Client: The site I want to bind on bS18, a protein of the bacterial small ribosomal subunit, mixes positively charged arginines and lysines with greasy side chains. How does a nanobody satisfy both?

Target: MKRDRRRSRRRVCSFCVDKVEHVDYKDVGKLRRYITERGKILPRRISGNCAKHQRQVTIAIKRARMIALLPYTAE

Starting nanobody: QVQLVQSGGGLVQAGGSLRLSCAASVRLDSFALMGWYRQAPGKQRELVADIDVDGSTLYADSGKGRFTISRDNAKNTVYLQMNRLKPEDTAVYYCHANGFDDIDDIAWGQGTQVTVSS

Predicted starting complex, target first:
Amino acid sequence: MKRDRRRSRRRVCSFCVDKVEHVDYKDVGKLRRYITERGKILPRRISGNCAKHQRQVTIAIKRARMIALLPYTAE
Amino acid sequence: QVQLVQSGGGLVQAGGSLRLSCAASVRLDSFALMGWYRQAPGKQRELVADIDVDGSTLYADSGKGRFTISRDNAKNTVYLQMNRLKPEDTAVYYCHANGFDDIDDIAWGQGTQVTVSS
């Protein structure tokens, strides 16, 4: 019964809701939602993204880091 | 340690074509993202094209419609086909490989000069 073993938040993939086909690496404001203040990429269980968009978000963050739009993991 | 070895550059007249190659010392499915970057004298390095492990591609506007990135997993090689070259495409071209998750900057290629004359 019961219950949702994923705990809870009922997160919905916002990219699916918005019908996003490709995550834009230049949209740093949106991408920042998916990194911690130390620069780590949020895992899927926390981001709420579907598997497809989580991969795209990860790739978009890596693209943005390559051109210095987003920070790498901080020490 | 991963090495990326580039080939295929050179001098070409405007309107011509070149294919750049980037051979990896390991299987390409070890990388989440591979790509081509270029740097012209006095300019910052910029993305040209990339391709992810699933084959999805991204092209910068400067080469869109003229450049094609592809990969050959059997040869551990990524290619950049450049058609209808312009003098503005003159730069050193670099191959890059990026890892999965939080693993970044696995390797850069040594650089290949592409020079497009009028």
């Amino acid at each position: 019964m019961k219950r949702d073993r994923r705990r809870s938040r009922r997160r919905v993939c916002s990219f699916c809701v918005d019908k996003v086909e490709h995550v834009d690496y230049k949209d740093v404001g949106k991408l920042r939602r998916y990194i911690t203040e130390r620069g780590k990429i949020l895992p899927r269980r926390i981001s709420g993204n579907c598997a497809k968009h989580q991969r795209q978000v990860t790739i978009a963050i890596k693209r943005a880091r390559m051109i210095a739009l987003l920070p790498y993991t901080a020490e | 340690q991963v090495q990326l070895v580039q080939s295929g550059g050179g001098l070409v007249q405007a309107g011509g074509s070149l294919r750049l190659s980037c051979a990896a010392s390991v299987r390409l499915d070890s990388f989440a993202l591979m790509g081509w970057y270029r740097q012209a004298p006095g300019k910052q390095r910029e993305l040209v094209a990339d391709i992810d492990v699933d084959g999805s591609t991204l092209y910068a506007d400067s080469g869109k419609g003229r450049f094609t990135i592809s990969r050959d997993n059997a040869k551990n090689t990524v290619y950049l086909q450049m058609n209808r070259l312009k003098p503005e495409d003159t730069a050193v071209y670099y191959c890059h490989a990026n890892g999965f998750d939080d693993i970044d900057d696995i390797a850069w290629g040594q650089g290949t000069q592409v020079t497009v004359s009028s």

Consultant: Numbering each chain sequentially, the site centres on the target's helical R55, I59, K62, R63, R65 and M66, with loop residues such as Y25 and I41 alongside. In CDR2, the binder's D50 and D54 form salt bridges with target R63 and R55. CDR3 offers backbone hydrogen bonds to target K62, and its D104 pairs with K62 and R65. Binder L33 covers target I59, while binder Y37, H96 and W108 surround target M66.

The structures are computed, and every effect on binding is a judgement drawn from those predictions, with nothing measured. Each step mutates the template, meaning the best design so far.

Client: What does N98D do in CDR3?

Consultant: Affinity is expected to stay about level. Binder N98 only grazes target K62 and M66, whereas aspartate forms a salt bridge with K62. But the pose shifts, and binder D104 loses its bridges to K62 and R65, so the gain may simply be cancelled. The starting design remains the template.

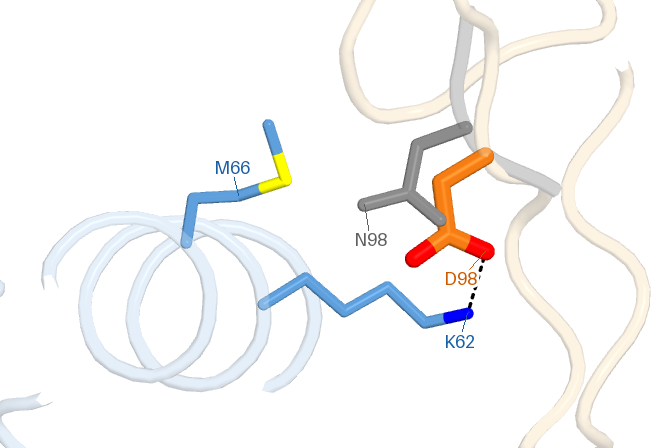
N98D beside target K62 and M66, with the old side chain gray, the new one orange and target residues blue. These views use one predicted model apiece and draw its polar contacts as dashes; only those that persist from model to model count as bonds in the text.

Client: And G99S, next door?

Consultant: That is expected to enhance affinity, and it becomes the template. Serine keeps glycine's backbone hydrogen bond to target K62. Elsewhere, binder L33 reaches target K62 and R63, and binder Y37 hydrogen-bonds to the backbone of target M66, though W108 loses touch with it. Serine is less flexible than glycine, so it may steady the loop.

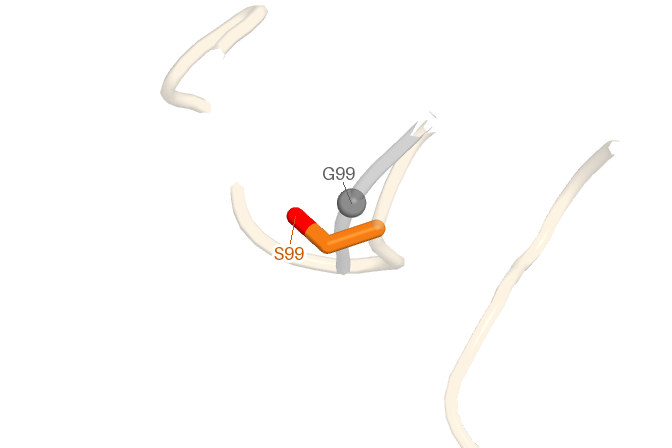
G99S, with no target residue close enough to be drawn.

Client: What about F100Y, also in CDR3?

Consultant: Expect reduced affinity. Binder F100 rests against target R55 and I59, but the tyrosine variant cannot be placed reliably. Perhaps the added hydroxyl fits poorly against I59 and the hydrocarbon stem of R55. We keep phenylalanine.

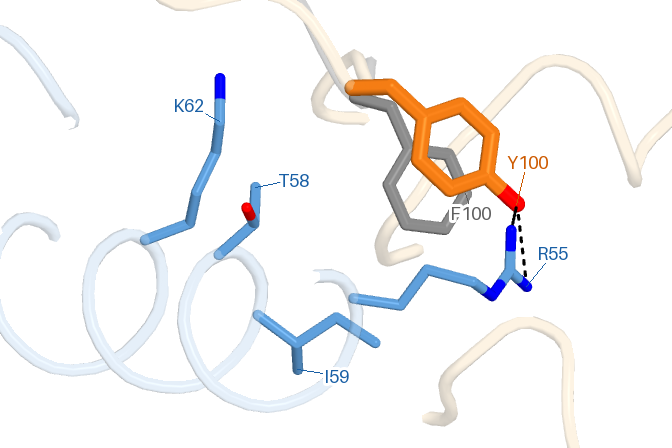
F100Y near target R55, T58, I59 and K62.

Client: Suppose D50Y comes together with F100W?

Consultant: The pair is expected to reduce affinity greatly, and is dropped. Tyrosine removes the charge that pairs binder D50 with target R63, while tryptophan enlarges the ring beside target R55 and I59. No dependable pose emerges, and either mutation could be responsible.

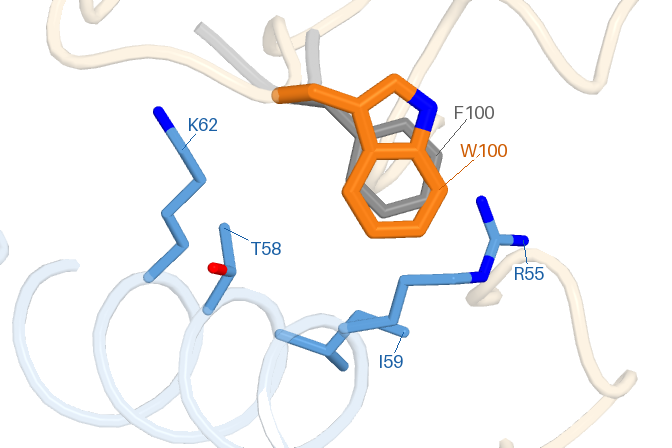
F100W with target R55, T58, I59 and K62.

Client: How does D50E fare with D101N?

Consultant: A large reduction in affinity is expected, so neither stays. In the template, binder D50 bridges to target R63 and the backbone of D101 bonds to target K62. Glutamate lengthens one acid and asparagine neutralises the other. Both changes look mild, yet the binding geometry becomes uncertain, and this step cannot apportion the damage.

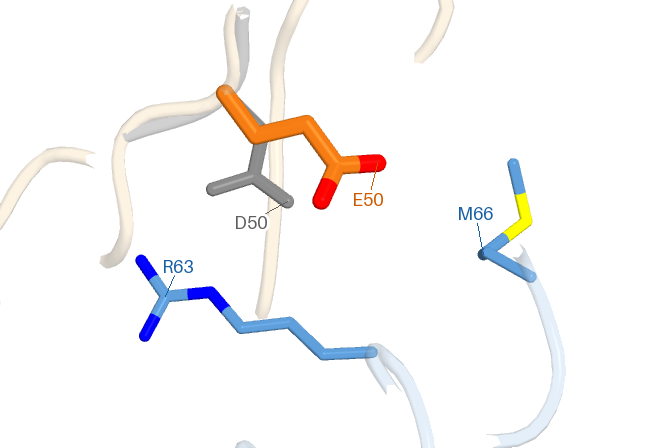
D50E near target R63 and M66, with the variant laid onto the earlier design's pose.

Client: What happens with F100L?

Consultant: It is expected to reduce affinity and is set aside. Leucine is still hydrophobic, but lacks the flat ring that lies against target R55 and I59, and the pose is unresolved. Taken with tyrosine, this suggests that the spot favors both phenylalanine's shape and its nonpolar edge.

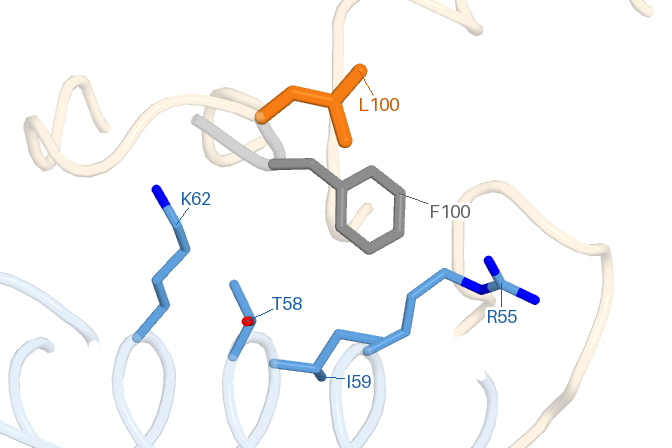
F100L alongside target R55, T58, I59 and K62.

Client: And N98Y?

Consultant: Expected affinity falls sharply, so N98 stays. In this template, the asparagine hydrogen-bonds to target K62; with tyrosine, the nanobody has no convincing placement. Since the similarly sized aspartate is tolerated in the starting design, a bulky ring may crowd this position.

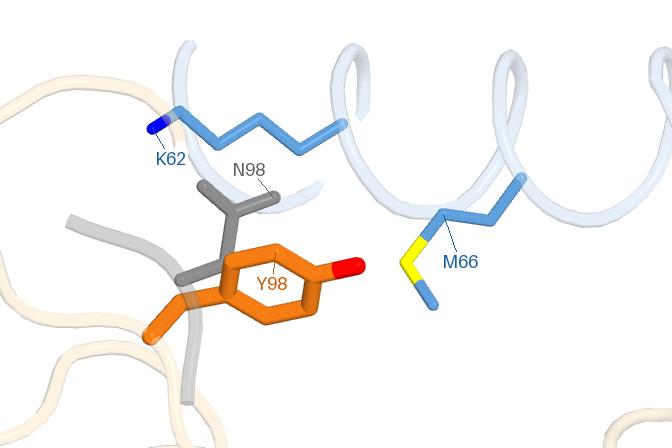
N98Y next to target K62 and M66.

Client: What of L33R in CDR1 with L58P in CDR2?

Consultant: Together they are expected to reduce affinity severely, and both are discarded. Binder L33 nestles against target I59, K62 and R63, and binder L58 against target Y25 and R63. Arginine could repel those positive neighbours, and proline could distort the backbone. Without a trustworthy pose or separate variants, both remain conjectures.

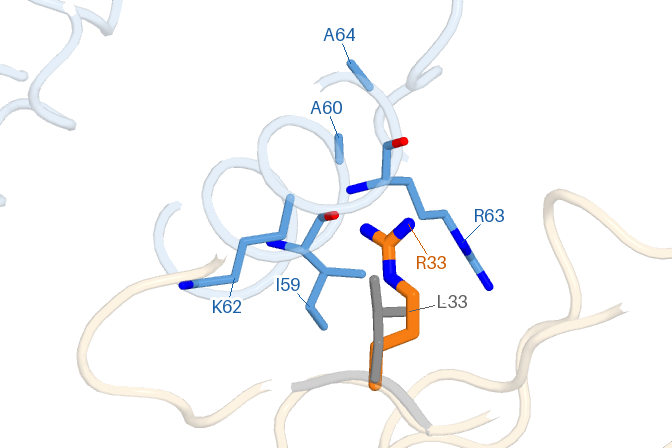
L33R among target I59, A60, K62, R63 and A64, with the variant superimposed on the earlier design's pose.

Client: How about V53Y in CDR2, plus D101Q?

Consultant: Little change in affinity is expected, and the template stands. Tyrosine lies against target R55 and I59, which valine merely brushes, and glutamine preserves the backbone bond to target K62. Binder D105 gains a salt bridge with K62, but binder D104 and D54 lose theirs with K62 and R55. The exchanges may balance out.

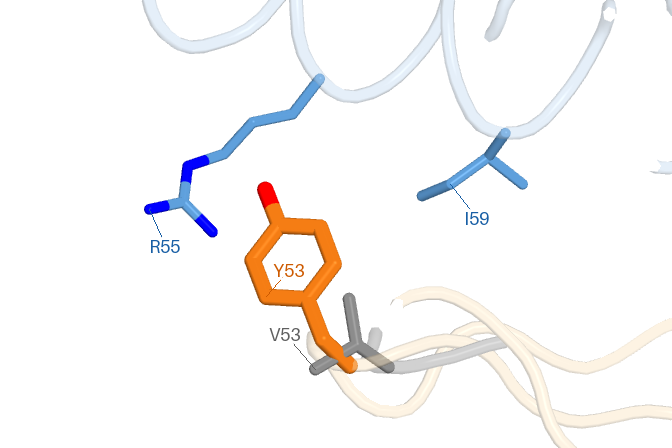
V53Y beside target R55 and I59.

Client: What does D52E do in CDR2?

Consultant: It is expected to reduce affinity, so it is left behind. Like aspartate, glutamate touches target I59 and bridges to R63. However, binder S56 loses its backbone hydrogen bond to R63, Y37 its bond to target M66, and L33 its contact with target K62, although W108 regains M66. The longer side chain may keep its salt bridge at its neighbours' expense.

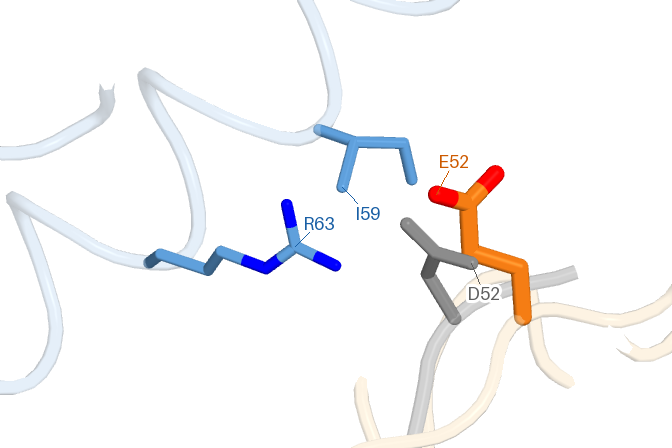
D52E with target I59 and R63.

Client: And V53M by itself?

Consultant: Reduced affinity is the prediction, and we keep valine, despite its faint contact with target R55 and I59. The methionine variant has no well-defined pose, so the contacts offer no explanation. Size alone seems insufficient, since the larger tyrosine is accommodated alongside D101Q.

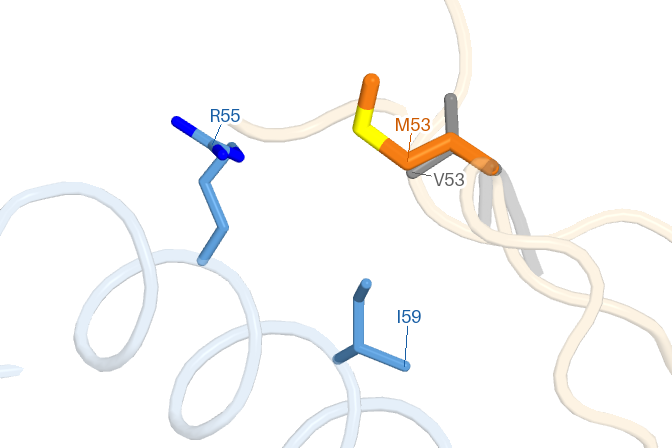
V53M near target R55 and I59.

Client: What if V53I is paired with L58Y?

Consultant: That combination is expected to reduce affinity and is not kept. Isoleucine meets target R55, while tyrosine retains target R63 and trades Y25 for I67. Binder Y37 also loses its hydrogen bond to target M66. The new contacts apparently fail to repay the losses, but neither mutation can be singled out.

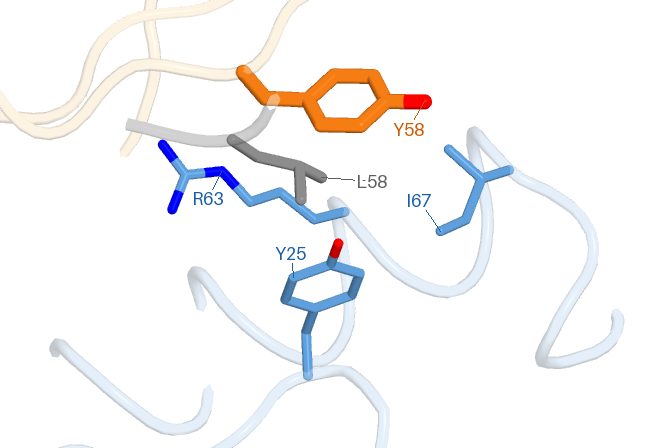
L58Y with target Y25, R63 and I67.

Client: How does D50E do alone?

Consultant: It is expected to reduce affinity, so D50 stays. The charge is unchanged, but the extra methylene leaves the pose in doubt. I infer that the salt bridge to target R63 depends on aspartate's shorter reach. The predicted loss is smaller than with D101N included, hinting that D101N adds a cost in that pair.

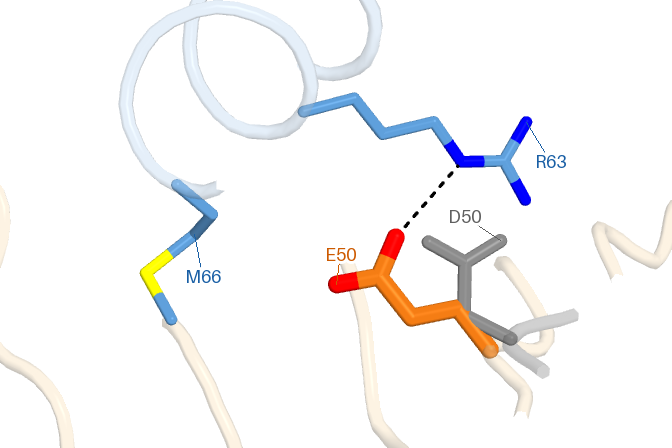
D50E beside target R63 and M66.

Client: What about D54N?

Consultant: Affinity is expected to be essentially unchanged, and the template stays too. Asparagine gives up the salt bridge to target R55 and just skims I59, while binder D104 loses its bridge to target K62. These pairings seem dispensable, perhaps because water competes well for the charges.

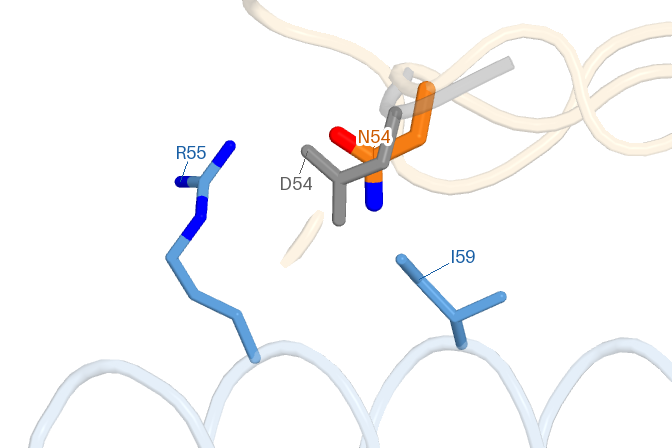
D54N near target R55 and I59.

Client: And D101G with D104Y?

Consultant: We expect reduced affinity and keep neither. Glycine maintains the backbone bond to target K62. Tyrosine still leans on target R65, but cannot form D104's salt bridges with K62 and R65. Removing both acids beside a positive surface could hurt, as could glycine's flexibility; the step does not separate these effects.

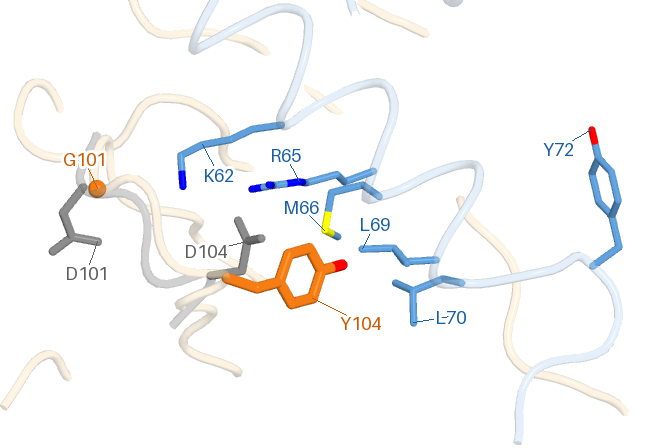
D104Y and D101G with target K62, R65, M66, L69, L70 and Y72.

Client: What comes of D50T with I51S?

Consultant: The expected result is reduced affinity, with no secure pose, so the template holds. Threonine cannot replace D50's salt bridge with target R63. Binder I51 hardly contacts R63, though serine there might loosen the nanobody's own packing. The outcome fits a preference for D50 without isolating it.

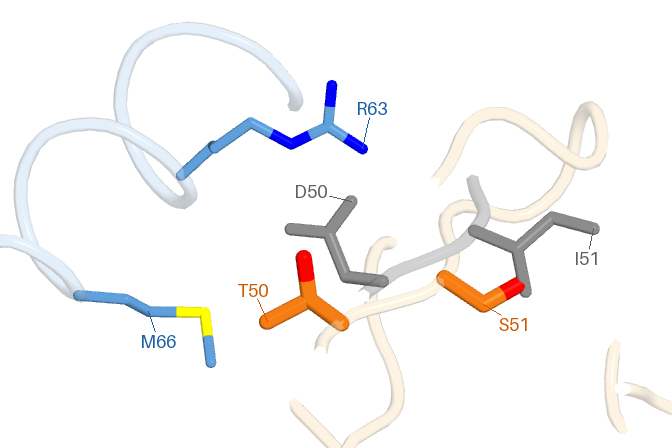
D50T and I51S near target R63 and M66.

Client: How about V53W and L58K?

Consultant: Affinity is expected to drop steeply, and both are rejected. Tryptophan adds bulk at the edge of target R55 and I59, while lysine puts positive charge where leucine meets target Y25 and R63. Crowding or repulsion is plausible, but the pose is too uncertain to tell.

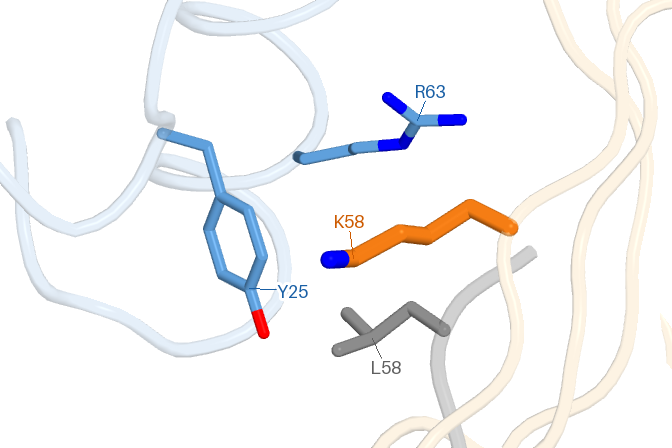
L58K beside target Y25 and R63.

Client: What does D52T do?

Consultant: It is expected to enhance affinity, and joins G99S in the template. Threonine keeps the contact with target I59 but surrenders the salt bridge to R63. Binder A32 and V53 now settle against I59, and L33 reaches target M66, while N98 loses its hydrogen bond to target K62. Given the glutamate result, a compact, uncharged side chain may let this hydrophobic patch close up, with binder D50 still there to pair with R63.

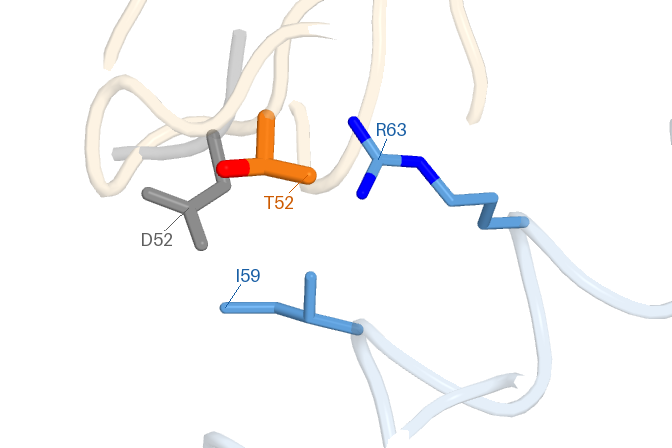
D52T with target I59 and R63.

Client: And S99K together with D102N?

Consultant: Enhanced affinity is expected, and both enter the template. Lysine preserves the backbone bond to target K62. Where D102 touches target K40 and I41, asparagine keeps the I41 contact and adds a backbone-to-backbone hydrogen bond with it. That may anchor the loop, but the credit belongs to the pair, and the contacts show no role for the lysine's charge.

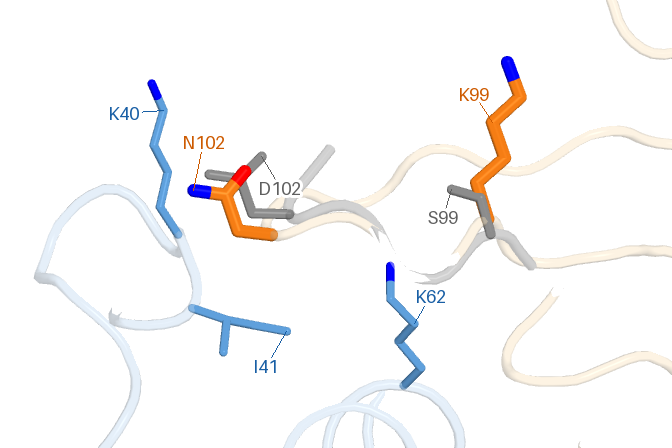
D102N and S99K with target K40, I41 and K62.

Client: Which design comes out best overall?

Consultant: The one carrying D52T, G99K by way of serine, and D102N. Its predicted affinity is far above that of the start, although the modelled interface is only moderately certain.

Final nanobody: QVQLVQSGGGLVQAGGSLRLSCAASVRLDSFALMGWYRQAPGKQRELVADITVDGSTLYADSGKGRFTISRDNAKNTVYLQMNRLKPEDTAVYYCHANKFDNIDDIAWGQGTQVTVSS

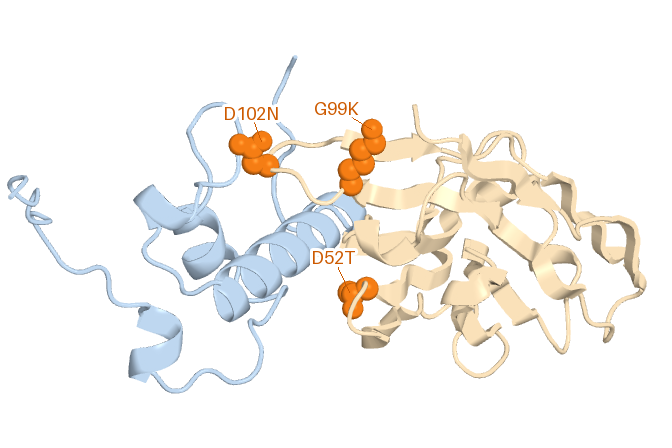
The whole final complex, with the target pale blue, the binder pale orange and side chains that differ from the start as orange spheres.

Client: So what does this target want from a binder?

Consultant: The predictions favor close nonpolar packing with a few well-placed acids. Around target I59, that means compact, uncharged T52 with A32 and V53, plus phenylalanine at binder position 100, which also covers target R55 and T58. Target R63 is best served by the short acid D50, flanked by L33 and L58, while binder Y37, H96 and W108 enclose target M66. CDR3 supplies backbone hydrogen bonds to target K62 and I41, with K99 and N102 favored as a pair, and D104 bridges to target R65.

The predictions argue against lengthening the acids at binder positions 50 and 52, replacing F100, or putting a bulky ring at 98. Positive charge at 33 or 58 is suspect, though it appears only in paired mutations. Above all, they do not reward every salt bridge: the one from D54 seems optional, and the one from D52 is worth giving up for a design that fits more closely around target I59.